Designing a minibinder against a Bacillaceae spore coat protein

How can a small protein grip a surface that mixes opposite charges with oily groups? This site on a spore coat protein from Bacillaceae offers helices bearing lysine, arginine, tyrosine and leucine, next to a loop rich in aspartate. Any polar group that a binder buries must give up water and find a suitable partner instead. All structures and binding effects here are computed predictions, not experimental findings.

Target sequence: MILPAVDLGLMAEHLSTHKGMLHKLKGYYSRATNAELKEIIGLQINVMRMHVKVMLQLINPYNQNSPEVTPLHALSDDPFRKKTGEPATAHDHAIALEARASAKNMAGDNFFSALLMKDNHVRNAHIQMALQQASLQEMYSRLIKRMGLGYTPHASINAQIGTYQHFEQLF

Starting binder, 63 residues: MTEFEKLKAQIDKMSGNEAYDFSLKLLKEAKEITDLSPEGQEKYDTLRKARFEARDKFVASDD

A model of the two together, with the target as the first chain:
Amino acid sequence: MILPAVDLGLMAEHLSTHKGMLHKLKGYYSRATNAELKEIIGLQINVMRMHVKVMLQLINPYNQNSPEVTPLHALSDDPFRKKTGEPATAHDHAIALEARASAKNMAGDNFFSALLMKDNHVRNAHIQMALQQASLQEMYSRLIKRMGLGYTPHASINAQIGTYQHFEQLF
Amino acid sequence: MTEFEKLKAQIDKMSGNEAYDFSLKLLKEAKEITDLSPEGQEKYDTLRKARFEARDKFVASDD
């Protein structure tokens, strides 16, 4: 199958990014000590190696099958099994913050690229890949909160009432 | 030899990419276990421990 040039070019850029990110994630996995952090990093490695396989299958002009993005649950541990782990260190926190930022950036990049892609299979695969990176970003965010390091101030009720009233009267 | 020790011996002979693929195989096998008894939990934990050994081998490799 011959691809639109924009689809091929965007996937070439994503494959280059995945090469560098997978190298970085292997380093994070080695240095992380918190068990939950290691599991999320391991899941992201699994996800990104699967994304590389899917992209290469989409690029191969002799491939007659439409590759599928493997669901996250097939790449992660059974959530019903008991887990134990070491307390997170400051080093673990720094890794979690950077890995979350990387997952956020990859989710955004994949979604933006999907909206430029012209082949439906390529587009749909990249939407699924973007959603998987968004889920990883959420997993890192929840871990950071459990580490006791999240800060989430809320708006005032008056700011919310004022915003509601202002826009409600415009529509 | 424990079941874990048998699995570790297999992993020690693998390349990084072979160990990674084996780790995914062990994950799939572990997810097929539905027995929640202590025996089922032990089997799951053995596969999980071996999966981490295989992942560690991949991470340490140049692959």

Each step mutates the incumbent, the best design so far, and is compared with it. Residues belong to the binder unless identified as the target's.

Step 1. Problem: What does L27I, in helix 2, do to the starting design? Solution: The modelled interaction gets weaker. L27 rests against the target's L75, whereas isoleucine meets the target's S76 instead. Branching closer to the backbone probably costs a good hydrophobic match. L27 stays.

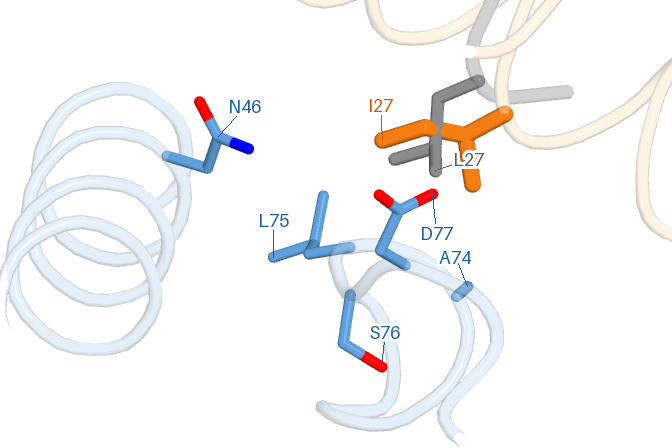
L27I near the target's L75 and S76, with the old side chain gray, the new one orange and target residues blue. Here and below, any dashes link polar atoms that lie close in one sampled model; a bond that most other predictions lack is treated as absent in the text.

Step 2. Problem: How does F58Y, in helix 3, fare? Solution: The design is more likely to bind, by the model. The ring still lies against the target's K26 and R49, and the added hydroxyl hydrogen-bonds to that arginine. Gaining a polar bond without giving up packing is the likely benefit. This design becomes the incumbent.

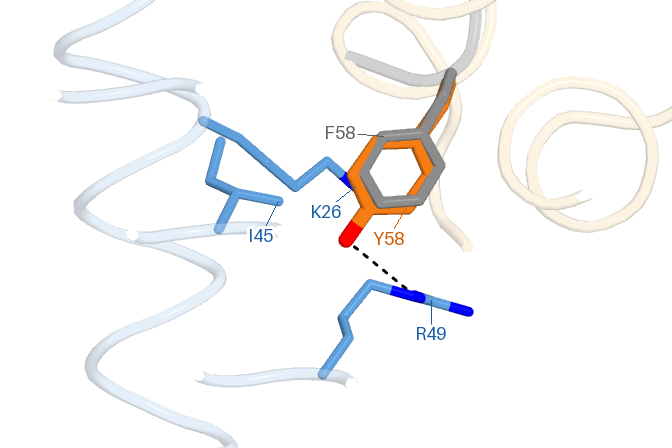
F58Y with the target's K26, I45 and R49.

Step 3. Problem: What follows from S61Q, in the C-terminal tail? Solution: The modelled interaction gets much weaker. Glutamine keeps serine's backbone hydrogen bond to the target's K26, while D63 trades its own for a salt bridge. Farther off, R55 loses a salt bridge to the target's E39, and D56 a hydrogen bond to the target's Y29. The larger side chain may unsettle this end of the binder. S61 stays.

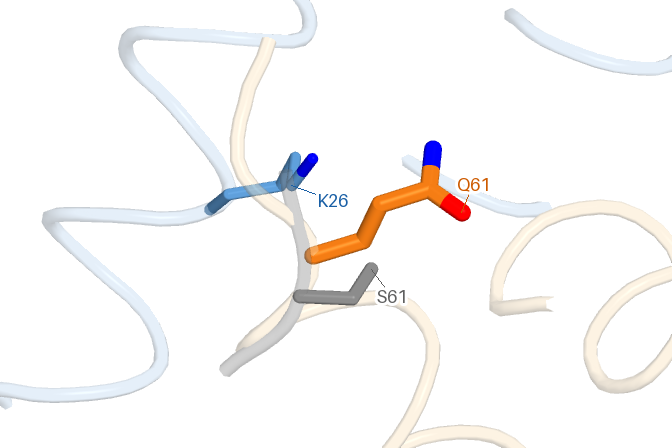
S61Q beside the target's K26.

Step 4. Problem: What happens with F52Y+D62E, in helix 3 and the tail? Solution: The modelled interaction strengthens. F52 only grazes the target's E39 and D77, but tyrosine settles against that glutamate and hydrogen-bonds to it. Position 62 merely brushes the target's K26 with either acid. Elsewhere, K31 gains a salt bridge to the target's D78. This step alone cannot divide the credit, and both mutations enter the incumbent.

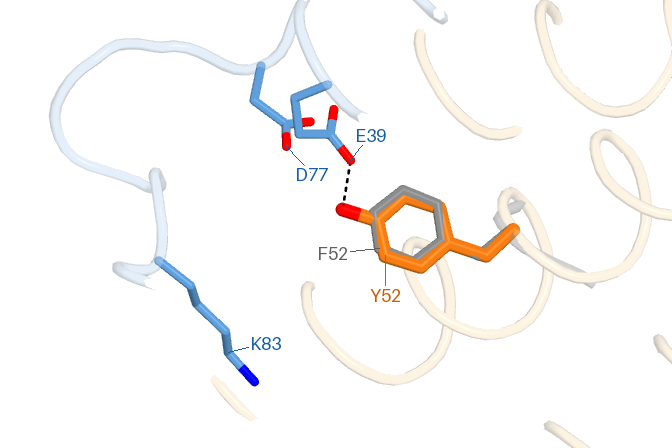
F52Y with the target's E39, D77 and K83.

Step 5. Problem: What if Y52F restores phenylalanine while E62 remains? Solution: By the model, binding becomes less likely. The hydrogen bond and packing with the target's E39 disappear, as does the K31 salt bridge to the target's D78. This isolates a benefit of tyrosine in the present setting, plausibly because its hydroxyl suits the carboxylate. The incumbent keeps Y52.

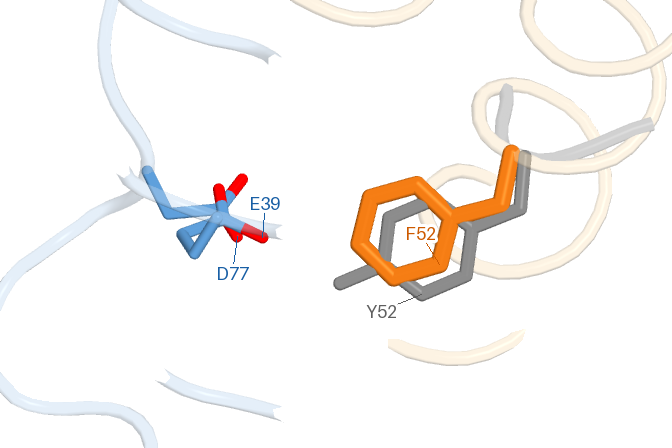
Y52F with the target's E39 and D77.

Step 6. Problem: How does the tail respond to S61N? Solution: The modelled interaction is far weaker. Serine's backbone hydrogen bond to the target's K26 is lost, and asparagine makes no lasting contact, although D63's backbone reaches the target's K19. Both amides tried here fare badly, suggesting that the tail's shape depends on a small residue. Serine is retained.

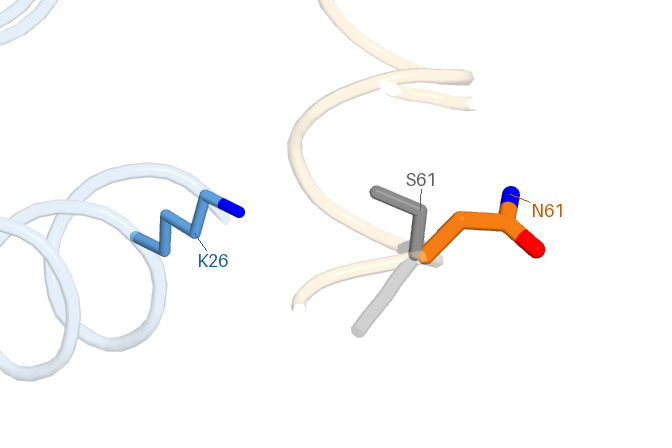
S61N beside the target's K26.

Step 7. Problem: What is the effect of R55H, in helix 3? Solution: The model makes this design less likely to bind. Arginine lies against the target's Y29 and G42, hydrogen-bonds to that tyrosine and forms a salt bridge with the target's E39. Histidine keeps only the packing with the tyrosine. Shorter and mostly uncharged, it probably cannot serve both an aromatic and an acidic partner. R55 remains.

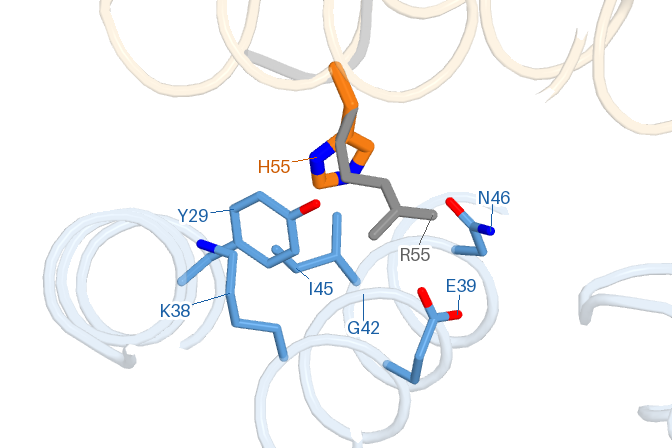
R55H with the target's Y29, E39 and G42.

Step 8. Problem: How does L36E+Y58Q, in the loop before helix 3 and the helix itself, compare? Solution: A large weakening appears in the modelled interaction. L36 touches the target's F80, while glutamate finds no steady partner. Q58 still lies against the target's R49 and gains a hydrogen bond to the target's N46, but loses tyrosine's bond to the arginine and its contact with the target's K26. Lost hydrophobic surface at either position could be responsible. Neither mutation is kept.

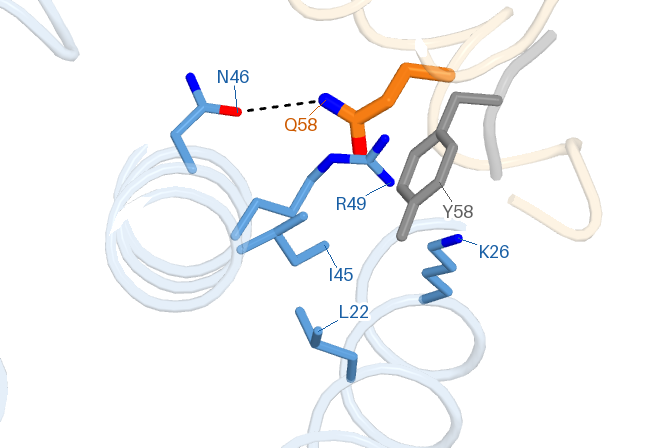
Y58Q with the target's K26, N46 and R49.

Step 9. Problem: What comes of Q41A, in helix 3? Solution: The modelled interaction weakens. Glutamine hydrogen-bonds to the target's R81, which alanine only skims, and I33's backbone bond to the same arginine also goes. The amide probably helps hold this stretch of the target in place. Q41 stays.

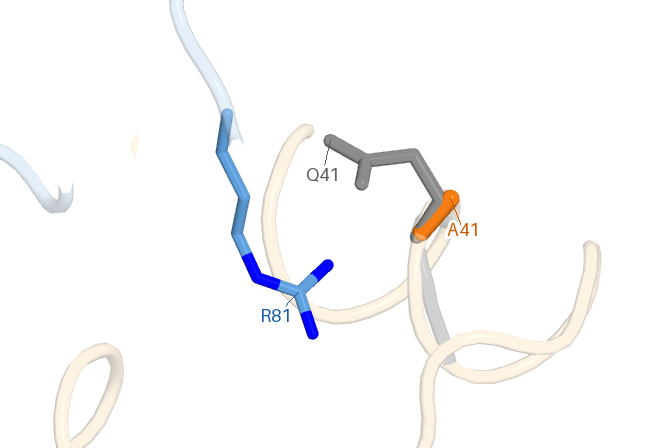
Q41A beside the target's R81.

Step 10. Problem: What does N17E+K31Y, both in helix 2, do? Solution: The design is far less likely to bind, by the model. In the incumbent, N17 hydrogen-bonds to the target's R49. K31 bonds to the backbone of the target's H73 and S76, leans on its A74 and pairs with its D78. Tyrosine lacks lysine's charge and flexibility, but the mutant cannot be placed reliably on the target, so its contacts are unknown and neither mutation can be singled out. Both are discarded.

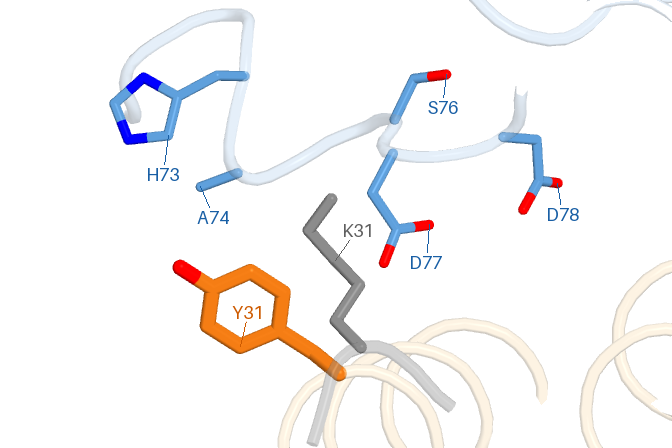
K31Y with the target's H73, A74, S76 and D78.

Step 11. Problem: How does R51K+Y52F, at adjacent helix 3 positions, turn out? Solution: The modelled interaction gets stronger. Lysine preserves arginine's salt bridge to the target's D77. F52 gives up tyrosine's hydrogen bond to the target's E39 and rests against the target's D77, with which R55 now also pairs. Since Y52F alone is unfavorable in step 5, R51K makes the difference, perhaps because its smaller charged tip lets neighbors gather around the aspartate. The pair is carried forward.

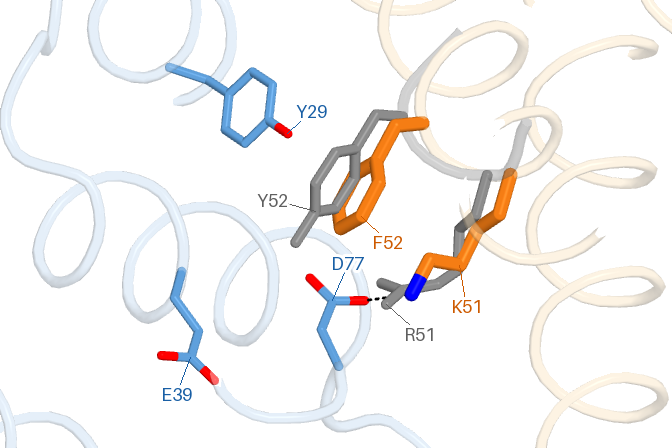
R51K+Y52F with the target's Y29, E39 and D77.

Step 12. Problem: What results from V59F+E62A, in helix 3 and the tail? Solution: Binding is much less likely, by the model. F59 keeps valine's contacts with the target's K26 and Y29 and extends to its I45, but R55 stops packing against that tyrosine. Position 62 still only grazes the target's lysine. The ring may crowd R55, or the lost negative charge may matter; the two are not separated. The incumbent stands.

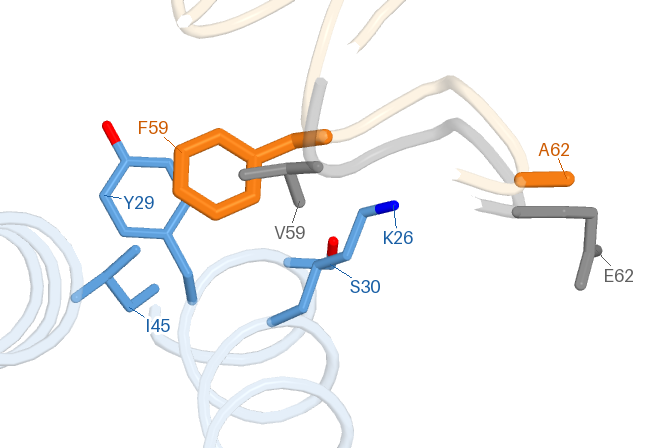
V59F+E62A with the target's K26, Y29 and I45.

Step 13. Problem: What does R48S, in helix 3, change? Solution: The modelled interaction stays about the same. R48 forms salt bridges in the starting design, but in the incumbent it only brushes the target's D78, so serine's lack of contact apparently costs little. With no clear gain, R48 remains.

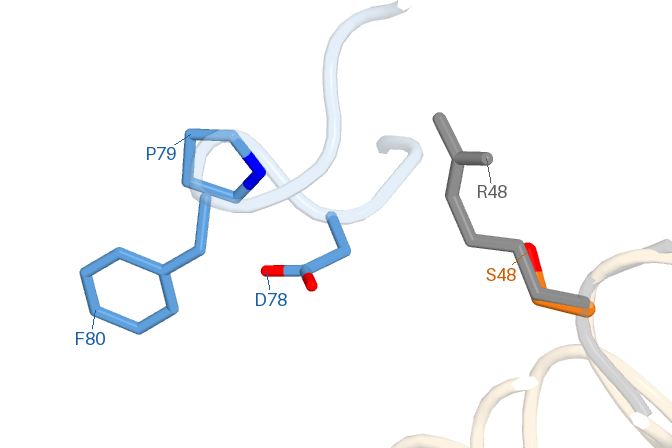
R48S near the target's D78, P79 and F80.

Step 14. Problem: How does Y20D+Y44Q, in helices 2 and 3, perform? Solution: The model predicts a weaker interaction. Y20 lies against the target's N46 and R49 and hydrogen-bonds to the asparagine. D20 touches only the arginine, adding a salt bridge. Q44 loses tyrosine's hydrogen bond to the target's D78, and F52 and R55 let go of the target's D77. New salt bridges, including those from D21 to the target's R49 and K53, seem not to repay these losses, though blame cannot be divided. Both tyrosines stay.

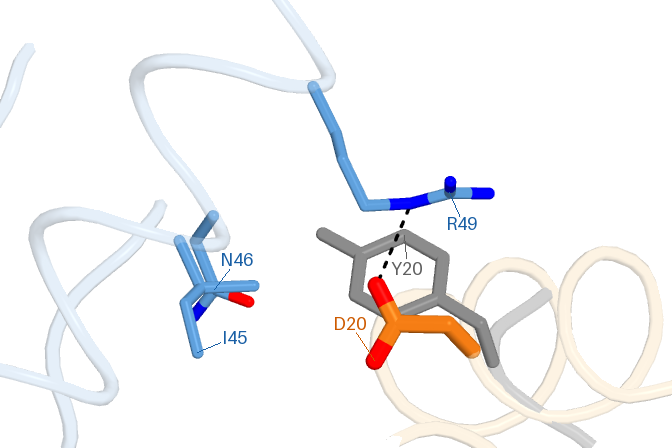
Y20D with the target's I45, N46 and R49.

Step 15. Problem: What follows from L24E+F52L, in helices 2 and 3? Solution: The modelled interaction weakens sharply. L24 has only slight contact with the target's N46, and glutamate makes no steady contact. L52 leaves the target's D77 and just grazes its Y29. L27 also loses the target's L75, and R55 its hydrogen bond to the target's Y29. Either the new charge or the missing ring might shift the binder's seating. Neither mutation is adopted.

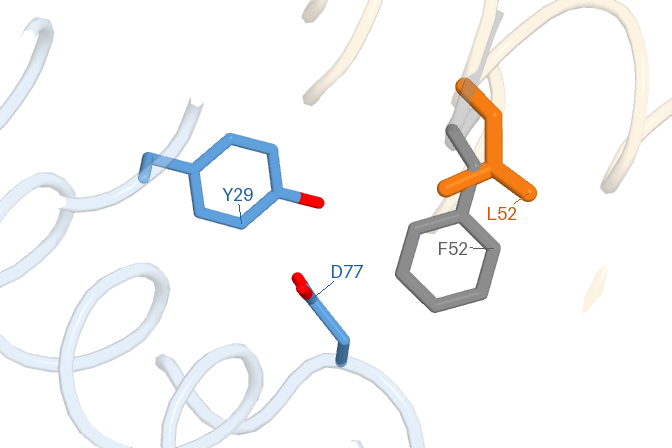
F52L with the target's Y29 and D77.

Step 16. Problem: What is the effect of R55W, in helix 3? Solution: By the model, the design is less likely to bind. Tryptophan keeps the hydrogen bond and packing with the target's Y29 and also covers its G42 and I45, but loses the salt bridge to its D77. K31 shifts toward that aspartate, away from the target's H73 and A74, and L27 leaves the target's L75. As with histidine, a ring seems unable to replace arginine's charge and reach. R55 stays.

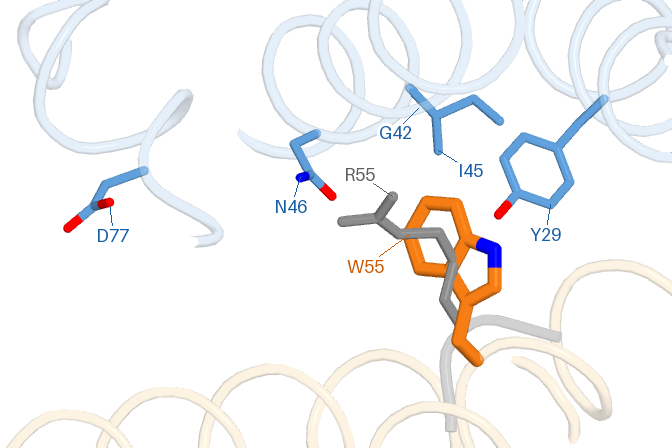
R55W with the target's Y29, G42, I45 and D77.

The best design is the incumbent from step 11, which differs from the start by R51K+F58Y+D62E. It is far more likely to bind than the starting design, by the model, and its interface is predicted with confidence.

Final binder: MTEFEKLKAQIDKMSGNEAYDFSLKLLKEAKEITDLSPEGQEKYDTLRKAKFEARDKYVASED

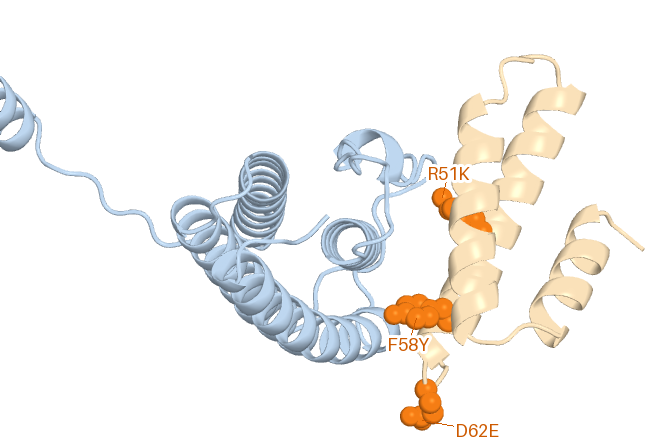
The final complex, with the target pale blue, the binder pale orange and side chains that differ from the start as orange spheres.

The predictions favor positive side chains facing the target's acidic loop: K51 and R55 pair with the target's D77, with F52 alongside, and R55 also holds the target's Y29. Position 52 suits an aromatic ring, tyrosine when beside R51, though the best combination is F52 with K51. Y58 combines packing against the target's K26 and R49 with a hydrogen bond to that arginine. L27 matches the target's L75, and the small S61 lets the tail's backbone meet the target's K26.

Other contacts are tested only in paired mutations: N17 and Y20 at the target's R49 and N46, K31 at the backbone of its H73 and S76, Y44 at its D78, and V59 at its K26 and Y29. The predictions favor keeping these, along with Q41, while position 48 tolerates serine. They disfavor amides at 61, isoleucine at 27, rings at 55, and extra bulk or salt bridges that come at the expense of existing contacts.